Scientist: How does a minibinder grip a site where aromatic side chains and exposed loop backbone lie among lysines and arginines? The target is 5-formyltetrahydrofolate cyclo-ligase from Eubacteriales.

Its sequence is: MEQLSILVKSMEKKEIRKKVLDIRNRIPAEIRRQKSMEITDRVCKMSCFLRASSILIYRNFRSEVETGMLIEAGWEMGKEVFCPRVEGKEMEFYRVKIWEDFESGAYGIREPKAECPVFESQSDDKVLIVLPGAVFDKKRHRIGYGGGFYDRYLEQHPQMQTLAVCFEEQVMEEVPFALHDIRPAIIVTDQKCYE

The starting binder is: NKKDYNLDGYSSVILALLIKEVMKIFKEMGDDVKNDEESKKEVRKRLFERMRKLGFTEEDIKGFDLDEEAFDSLFNAVYDEMQ

This is the structural model for those sequences.
Amino acid sequence: MEQLSILVKSMEKKEIRKKVLDIRNRIPAEIRRQKSMEITDRVCKMSCFLRASSILIYRNFRSEVETGMLIEAGWEMGKEVFCPRVEGKEMEFYRVKIWEDFESGAYGIREPKAECPVFESQSDDKVLIVLPGAVFDKKRHRIGYGGGFYDRYLEQHPQMQTLAVCFEEQVMEEVPFALHDIRPAIIVTDQKCYE
Amino acid sequence: NKKDYNLDGYSSVILALLIKEVMKIFKEMGDDVKNDEESKKEVRKRLFERMRKLGFTEEDIKGFDLDEEAFDSLFNAVYDEMQ
């Protein structure tokens, strides 16, 4: 029973992720842009964003929620903004002050230049991390893309306030989860917030 | 088109990892890399070997869902960039 249940849950995660990402990919690009603007507007009004001095935020790829406007909002409000850069199994967040701090985007990937300062957590910093994900549910469980990058990063930074952004179409009634998986404190969609 | 969807299904972090490791493999193989099935098979083999050496578990690797079509797209994208 338990071993069959574990196997079914693993296969179920993979199939759910594929189905939901296919749904996301089929949203017309202009509509995804409109929805991303709505998400940005919601996040910018939230106390967790307004109070944060540092924003750790992903740079969108392809059909993900676009983060460019949220990054600019952080700069305009005087916040320090950091984006991920990957080497092997390690992910760190690097400070970006202007768009030119990103490397020219081969294949559409935009990472901060290696010479940008790495985020170093200080005591009592008000830090918000804005997470991507493939699938979420109404109780804020998350199916990521694999590889464990955000799970590992957040194990080392349990004090960070977590907020995920996704399109409402990526929110299911229930998704399978393990107890140690990231569960964002907040999920913001183009339609509502899940807290 | 499944190939396009597979590449579209990756986060920037995952794709950055994959692209960087494939570029390292291309550099190691040098002029031996061609846009053909023999090279694709060898690069795919080396990519999974590198992932294991980096410490990714088999569950992690399975979770990348890097099937043959997704790998083809990844290979072609890197090959075209490095030409």
């Amino acid at each position: 029973m338990e071993q069959l249940s574990i196997l079914v849950k693993s296969m179920e995660k993979k199939e759910i992720r594929k189905k939901v990402l296919d749904i996301r990919n089929r949203i017309p690009a202009e509509i995804r842009r409109q929805k991303s603007m709505e998400i940005t507007d919601r996040v910018c009004k939230m106390s967790c964003f307004l109070r944060a001095s540092s924003i750790l935020i992903y740079r969108n790829f392809r059909s993900e929620v676009e983060t460019g406007m949220l990054i600019e909002a952080g700069w305009e409000m005087g916040k320090e903004v950091f984006c991920p850069r990957v080497e092997g199994k390690e992910m760190e967040f690097y400070r970006v002050k202007i768009w030119e701090d990103f490397e020219s985007g081969a294949y559409g990937i935009r990472e901060p230049k290696a010479e940008c300062p790495v985020f170093e957590s200080q005591s009592d910093d008000k830090v918000l991390i804005v997470l991507p994900g493939a699938v979420f549910d109404k109780k804020r469980h998350r199916i990521g893309y694999g590889g464990g990058f955000y799970d590992r990063y957040l194990e080392q930074h349990p004090q960070m306030q977590t907020l995920a952004v996704c399109f409402e179409e990526q929110v299911m009634e229930e998704v399978p989860f393990a107890l140690h998986d990231i569960r964002p404190a907040i999920i913001v969609t183009d339609q509502k917030c899940y807290e | 088109n499944k190939k396009d969807y597979n590449l579209d299904g990756y986060s920037s972090v995952i794709l950055a990892l994959l692209i960087k490791e494939v570029m390292k493999i291309f550099k190691e193989m040098g002029d031996d890399v061609k846009n053909d099935e023999e090279s694709k098979k060898e690069v795919r083999k080396r990519l999974f070997e590198r992932m294991r050496k980096l410490g990714f578990t088999e569950e992690d690797i399975k979770g990348f869902d890097l099937d043959e079509e997704a790998f083809d797209s990844l290979f072609n994208a890197v090959y075209d960039e490095m030409q």

Colleague: It has to cover nonpolar surface while satisfying the polar groups nearby. Every structure here, and every gain, loss or tie, is computed rather than measured.

Scientist: Would you keep binder mutant K20→W or drop it?

Colleague: Drop it; predicted binding suffers. On helix 1, lysine forms a salt bridge with target E111 and a hydrogen bond to the V86 backbone, despite the like charge of nearby R85. Tryptophan finds no lasting contact, so losing those bonds probably explains the decline.

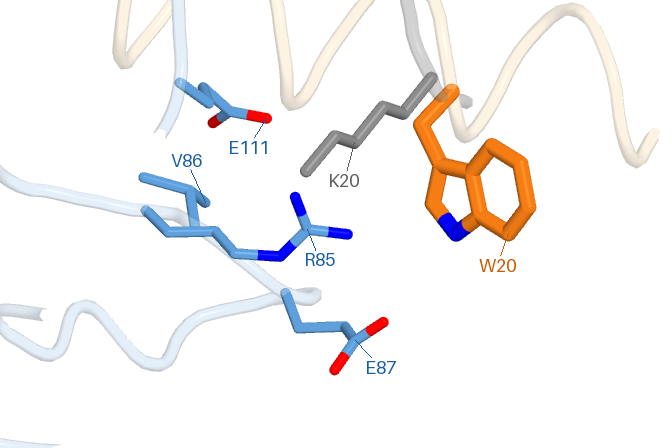
K20→W near target R85, V86 and E111, with the old side chain gray, the new one orange and target residues blue. Each close-up shows one of several predicted models, with close polar atoms joined by dashes; the text goes by what most predictions agree on, which may be fewer bonds.

Scientist: Should S12→H count as a gain-of-binding mutant?

Colleague: No, it is predicted to be neutral. This helix 1 serine touches target F61 and hydrogen-bonds to the R59 backbone. Histidine instead meets target R59 and I109 and bonds to the R110 backbone, apparently an even trade. The parent sequence stays.

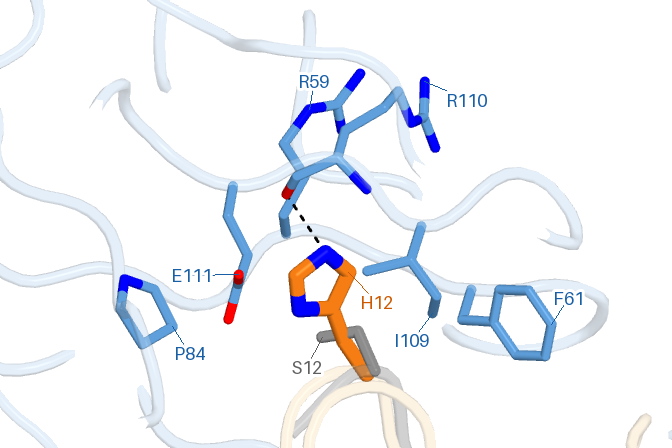
S12→H near target R59, F61, I109 and R110.

Scientist: Does S12→Y/V78→W improve, impair or maintain binding?

Colleague: It is expected to impair it. Tyrosine reaches the backbones of target P84, R110 and E111, while tryptophan on helix 4 meets target Y107, where valine has no stable contact. The added contacts don't explain the loss, and this pair alone cannot assign blame.

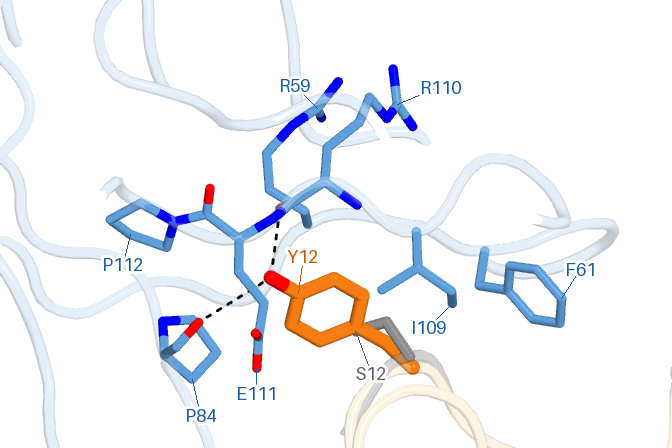
S12→Y near target P84, R110 and E111.

Scientist: What would you expect L15→A to do to binding, if anything?

Colleague: I'd expect it to strengthen binding, so it enters the parent sequence. Alanine on helix 1 keeps leucine's contacts with target F61 and I109, and binder L7 now reaches F61 too. The smaller side chain may let its neighbours settle closer.

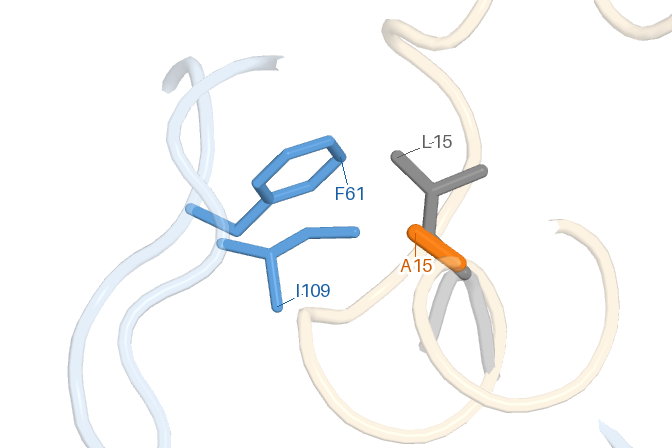
L15→A near target F61 and I109.

Scientist: On that background, would you keep L17→A?

Colleague: Keep it; modelled binding improves. This helix 1 position gives up target G88 but retains F149. Binder D4 and D60 gain salt bridges to target R62 and R152, respectively, although binder D8 and F64 lose some packing. Trimming leucine may let the binder reseat.

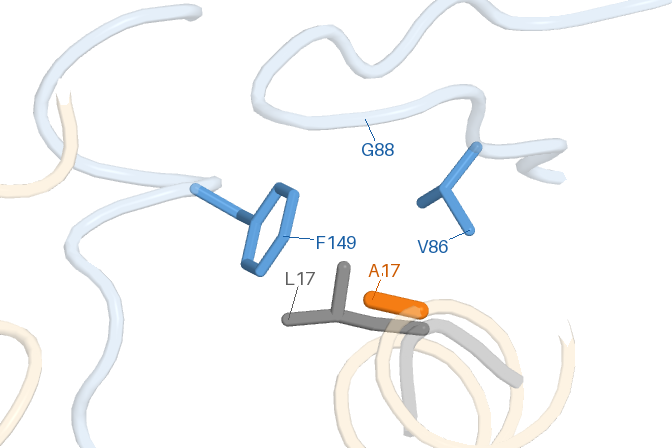
L17→A near target V86, G88 and F149.

Scientist: With both alanines in place, is S12→Q/K20→R a gain?

Colleague: No, computed binding is about level, and neither mutation is retained. Glutamine keeps serine's contact with target F61, adding I109 and a bond to the R110 backbone, while binder A15 loses target I109. Arginine reproduces lysine's interactions, as suits another long, positive side chain.

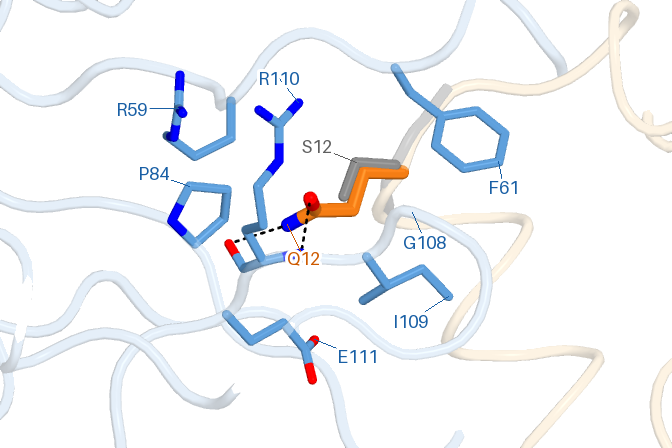
S12→Q near target F61, I109 and R110.

Scientist: What is your estimate for S12→Y alone?

Colleague: The prediction is impaired binding. Tyrosine trades target F61 for extensive packing and bonds to the P84, R110 and E111 backbones. Fitting that ring may cost strain or strip water from polar groups, but the contacts don't establish why.

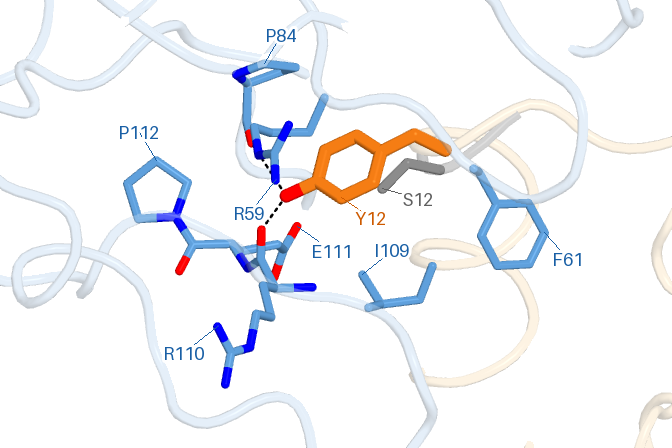
S12→Y among target R59, P84, I109, R110 and E111.

Scientist: What should F64→Y do to binding strength?

Colleague: Weaken it, by prediction. Phenylalanine on helix 3 lies against target G147 and F149. Tyrosine keeps only G147, and binder D60 loses its bridge to target R152. The added hydroxyl may fit poorly against this patch.

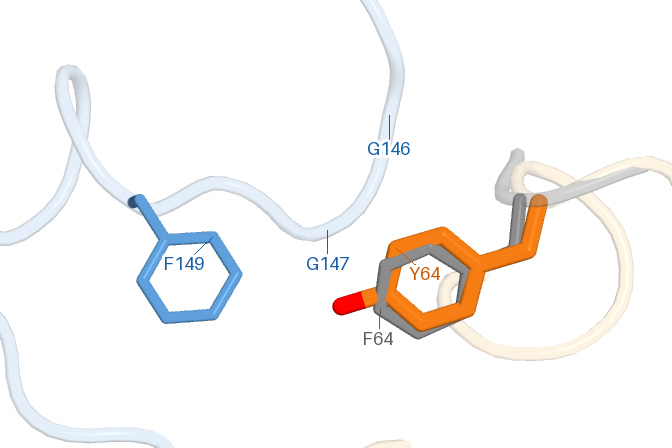
F64→Y near target G146, G147 and F149.

Scientist: Keep or drop I14→V?

Colleague: Keep it in the parent sequence; predicted binding improves. Valine on helix 1 retains target F149 and adds Y145. Binder D60 gains a backbone hydrogen bond with target G147, and binder F64 regains target G146, though links to target R62 and K89 are lost. Removing a carbon plausibly lets the glycine-rich loop nestle closer.

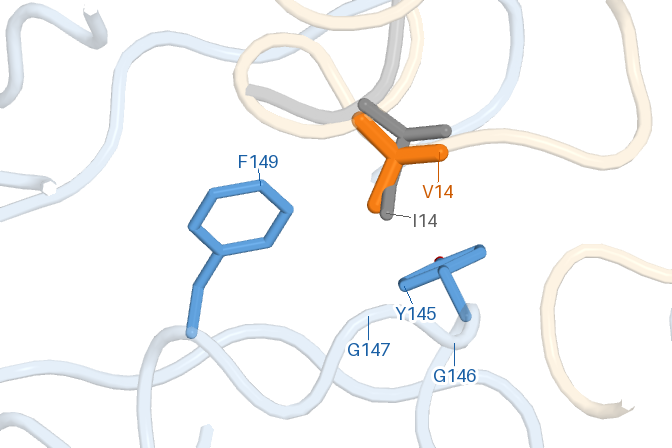
I14→V near target Y145, G146, G147 and F149.

Scientist: Should A77→L be considered a gain?

Colleague: No, modelled binding is unchanged, so alanine stays. Either residue on helix 4 rests against target Y107, and the extra bulk finds no new partner.

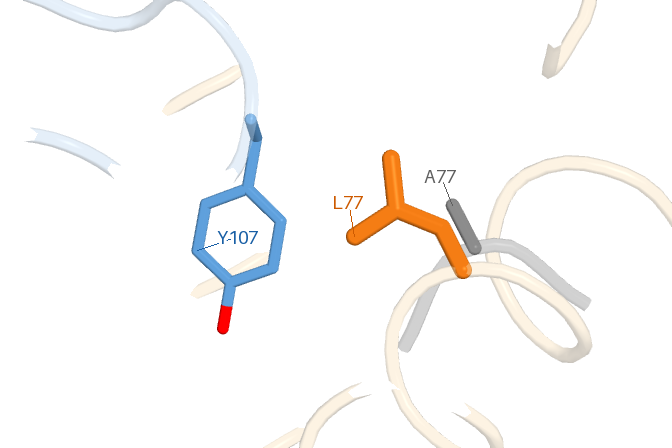
A77→L beside target Y107.

Scientist: Would L54→S/G55→Q improve, impair or maintain binding?

Colleague: It is predicted to impair it. Leucine on helix 2 covers target G88, whereas serine only grazes target K89. In the following binder loop, glutamine merely brushes that lysine, as glycine does. Lost packing or lost glycine flexibility could be responsible; the pair doesn't separate them.

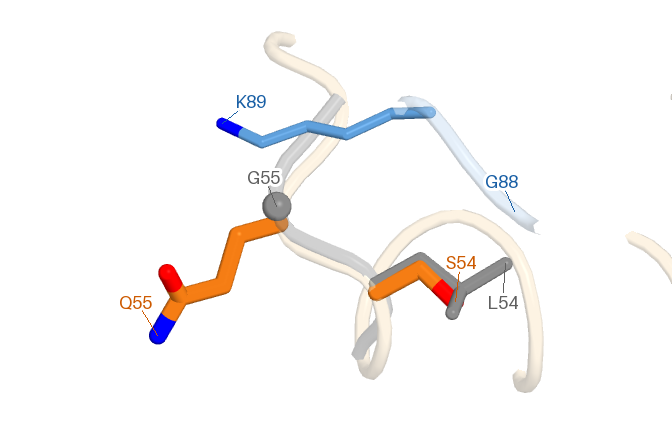
L54→S/G55→Q near target G88 and K89.

Scientist: What effect, if any, would you expect from V13→Y?

Colleague: I'd expect essentially none, so valine stays. On helix 1 it contacts target P84, V86, M91 and F149. Tyrosine exchanges the first two for Y150, and binder S11 and E59 gain polar partners. The gains and losses seem to cancel.

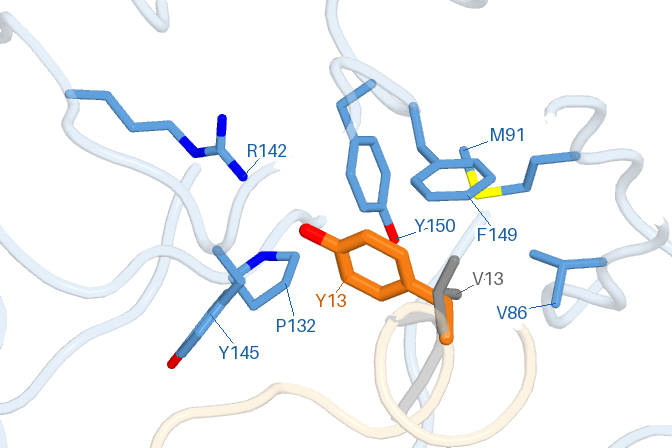
V13→Y near target V86, M91, F149 and Y150.

Scientist: Would you keep S12→N/K62→D or drop it?

Colleague: Keep both; computed binding improves. Asparagine leaves target F61 for R59 and I109 and bonds to the R110 backbone. On helix 3, lysine hardly reaches target S10, while aspartate hydrogen-bonds to it and forms a salt bridge with target K14. The charge reversal looks well suited to that positive surface, but neither mutation can take the credit alone.

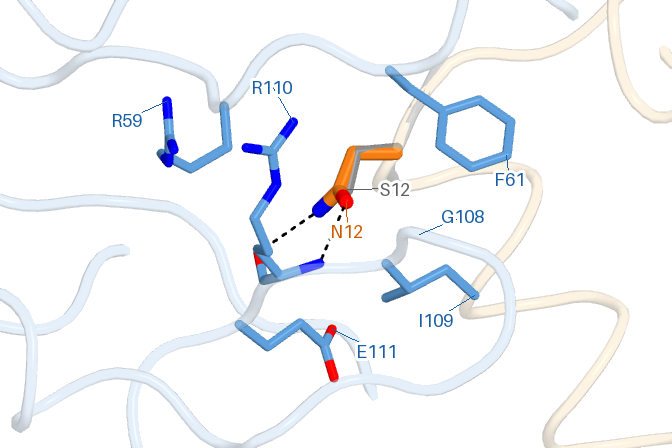
S12→N near target R59, F61, I109 and R110.

Scientist: Does I19→W gain binding over that parent sequence?

Colleague: No, the prediction is neutral, and isoleucine stays. Tryptophan extends this helix 1 contact from target Y107 to A106 and I109. However, binder N12 and A16 lose target I109, so the ring may largely redistribute packing.

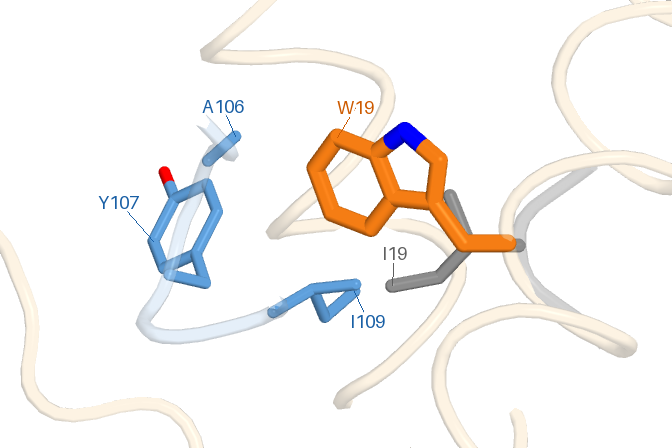
I19→W near target A106, Y107 and I109.

Scientist: Does D8→S improve, impair or maintain binding?

Colleague: It is expected to maintain it. This loop aspartate forms a salt bridge with target R62. Serine rests against that arginine and hydrogen-bonds to target N25, which apparently compensates. Aspartate stays.

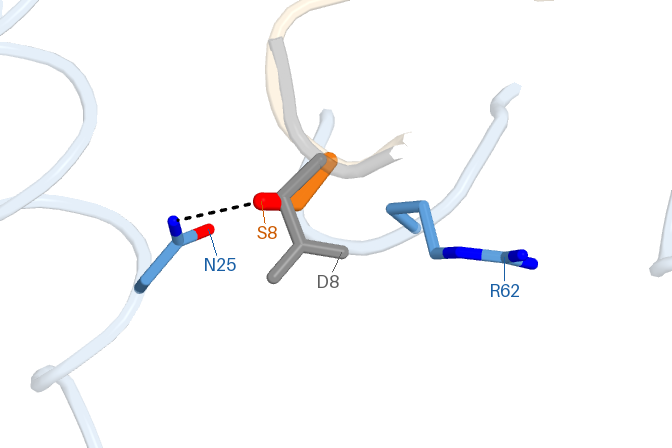
D8→S near target N25 and R62.

Scientist: Which design ranks best overall?

Colleague: The one carrying S12→N/I14→V/L15→A/L17→A/K62→D. It is predicted to bind far better than the start, with a confidently modelled interface.

Its sequence is: NKKDYNLDGYSNVVAAALIKEVMKIFKEMGDDVKNDEESKKEVRKRLFERMRKLGFTEEDIDGFDLDEEAFDSLFNAVYDEMQ

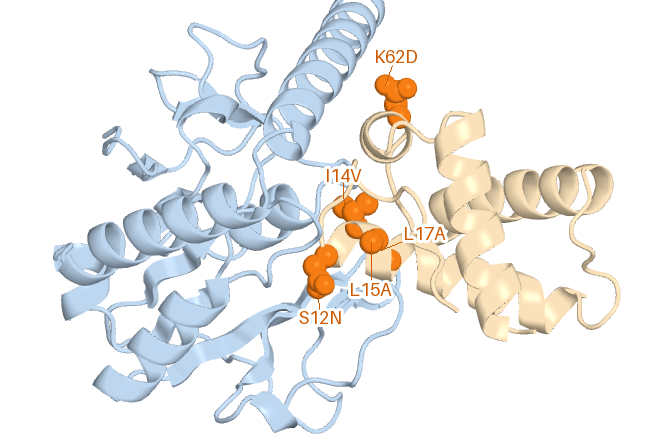
The final complex, with the target pale blue, the binder pale orange and side chains that differ from the start as orange spheres.

Scientist: So what does this target want from a binder?

Colleague: The predictions favor compact nonpolar side chains on helix 1: binder V14, A15 and A17, facing a target surface that includes F61, I109, Y145 and F149. Larger residues are tolerated at binder positions 13, 19 and 77, without evident benefit. Binder L54 and F64 cover target glycines, and the L54 and G55 pair is best left intact.

Around that core, they favor a long, positive side chain at binder position 20, facing target E111. They also favor binder N12 and D62 together, the amide bonding to target backbone and the acid pairing with target K14. They argue against tryptophan at binder position 20 and tyrosine at 12 or 64, even when, as at 12, the larger ring makes more contacts.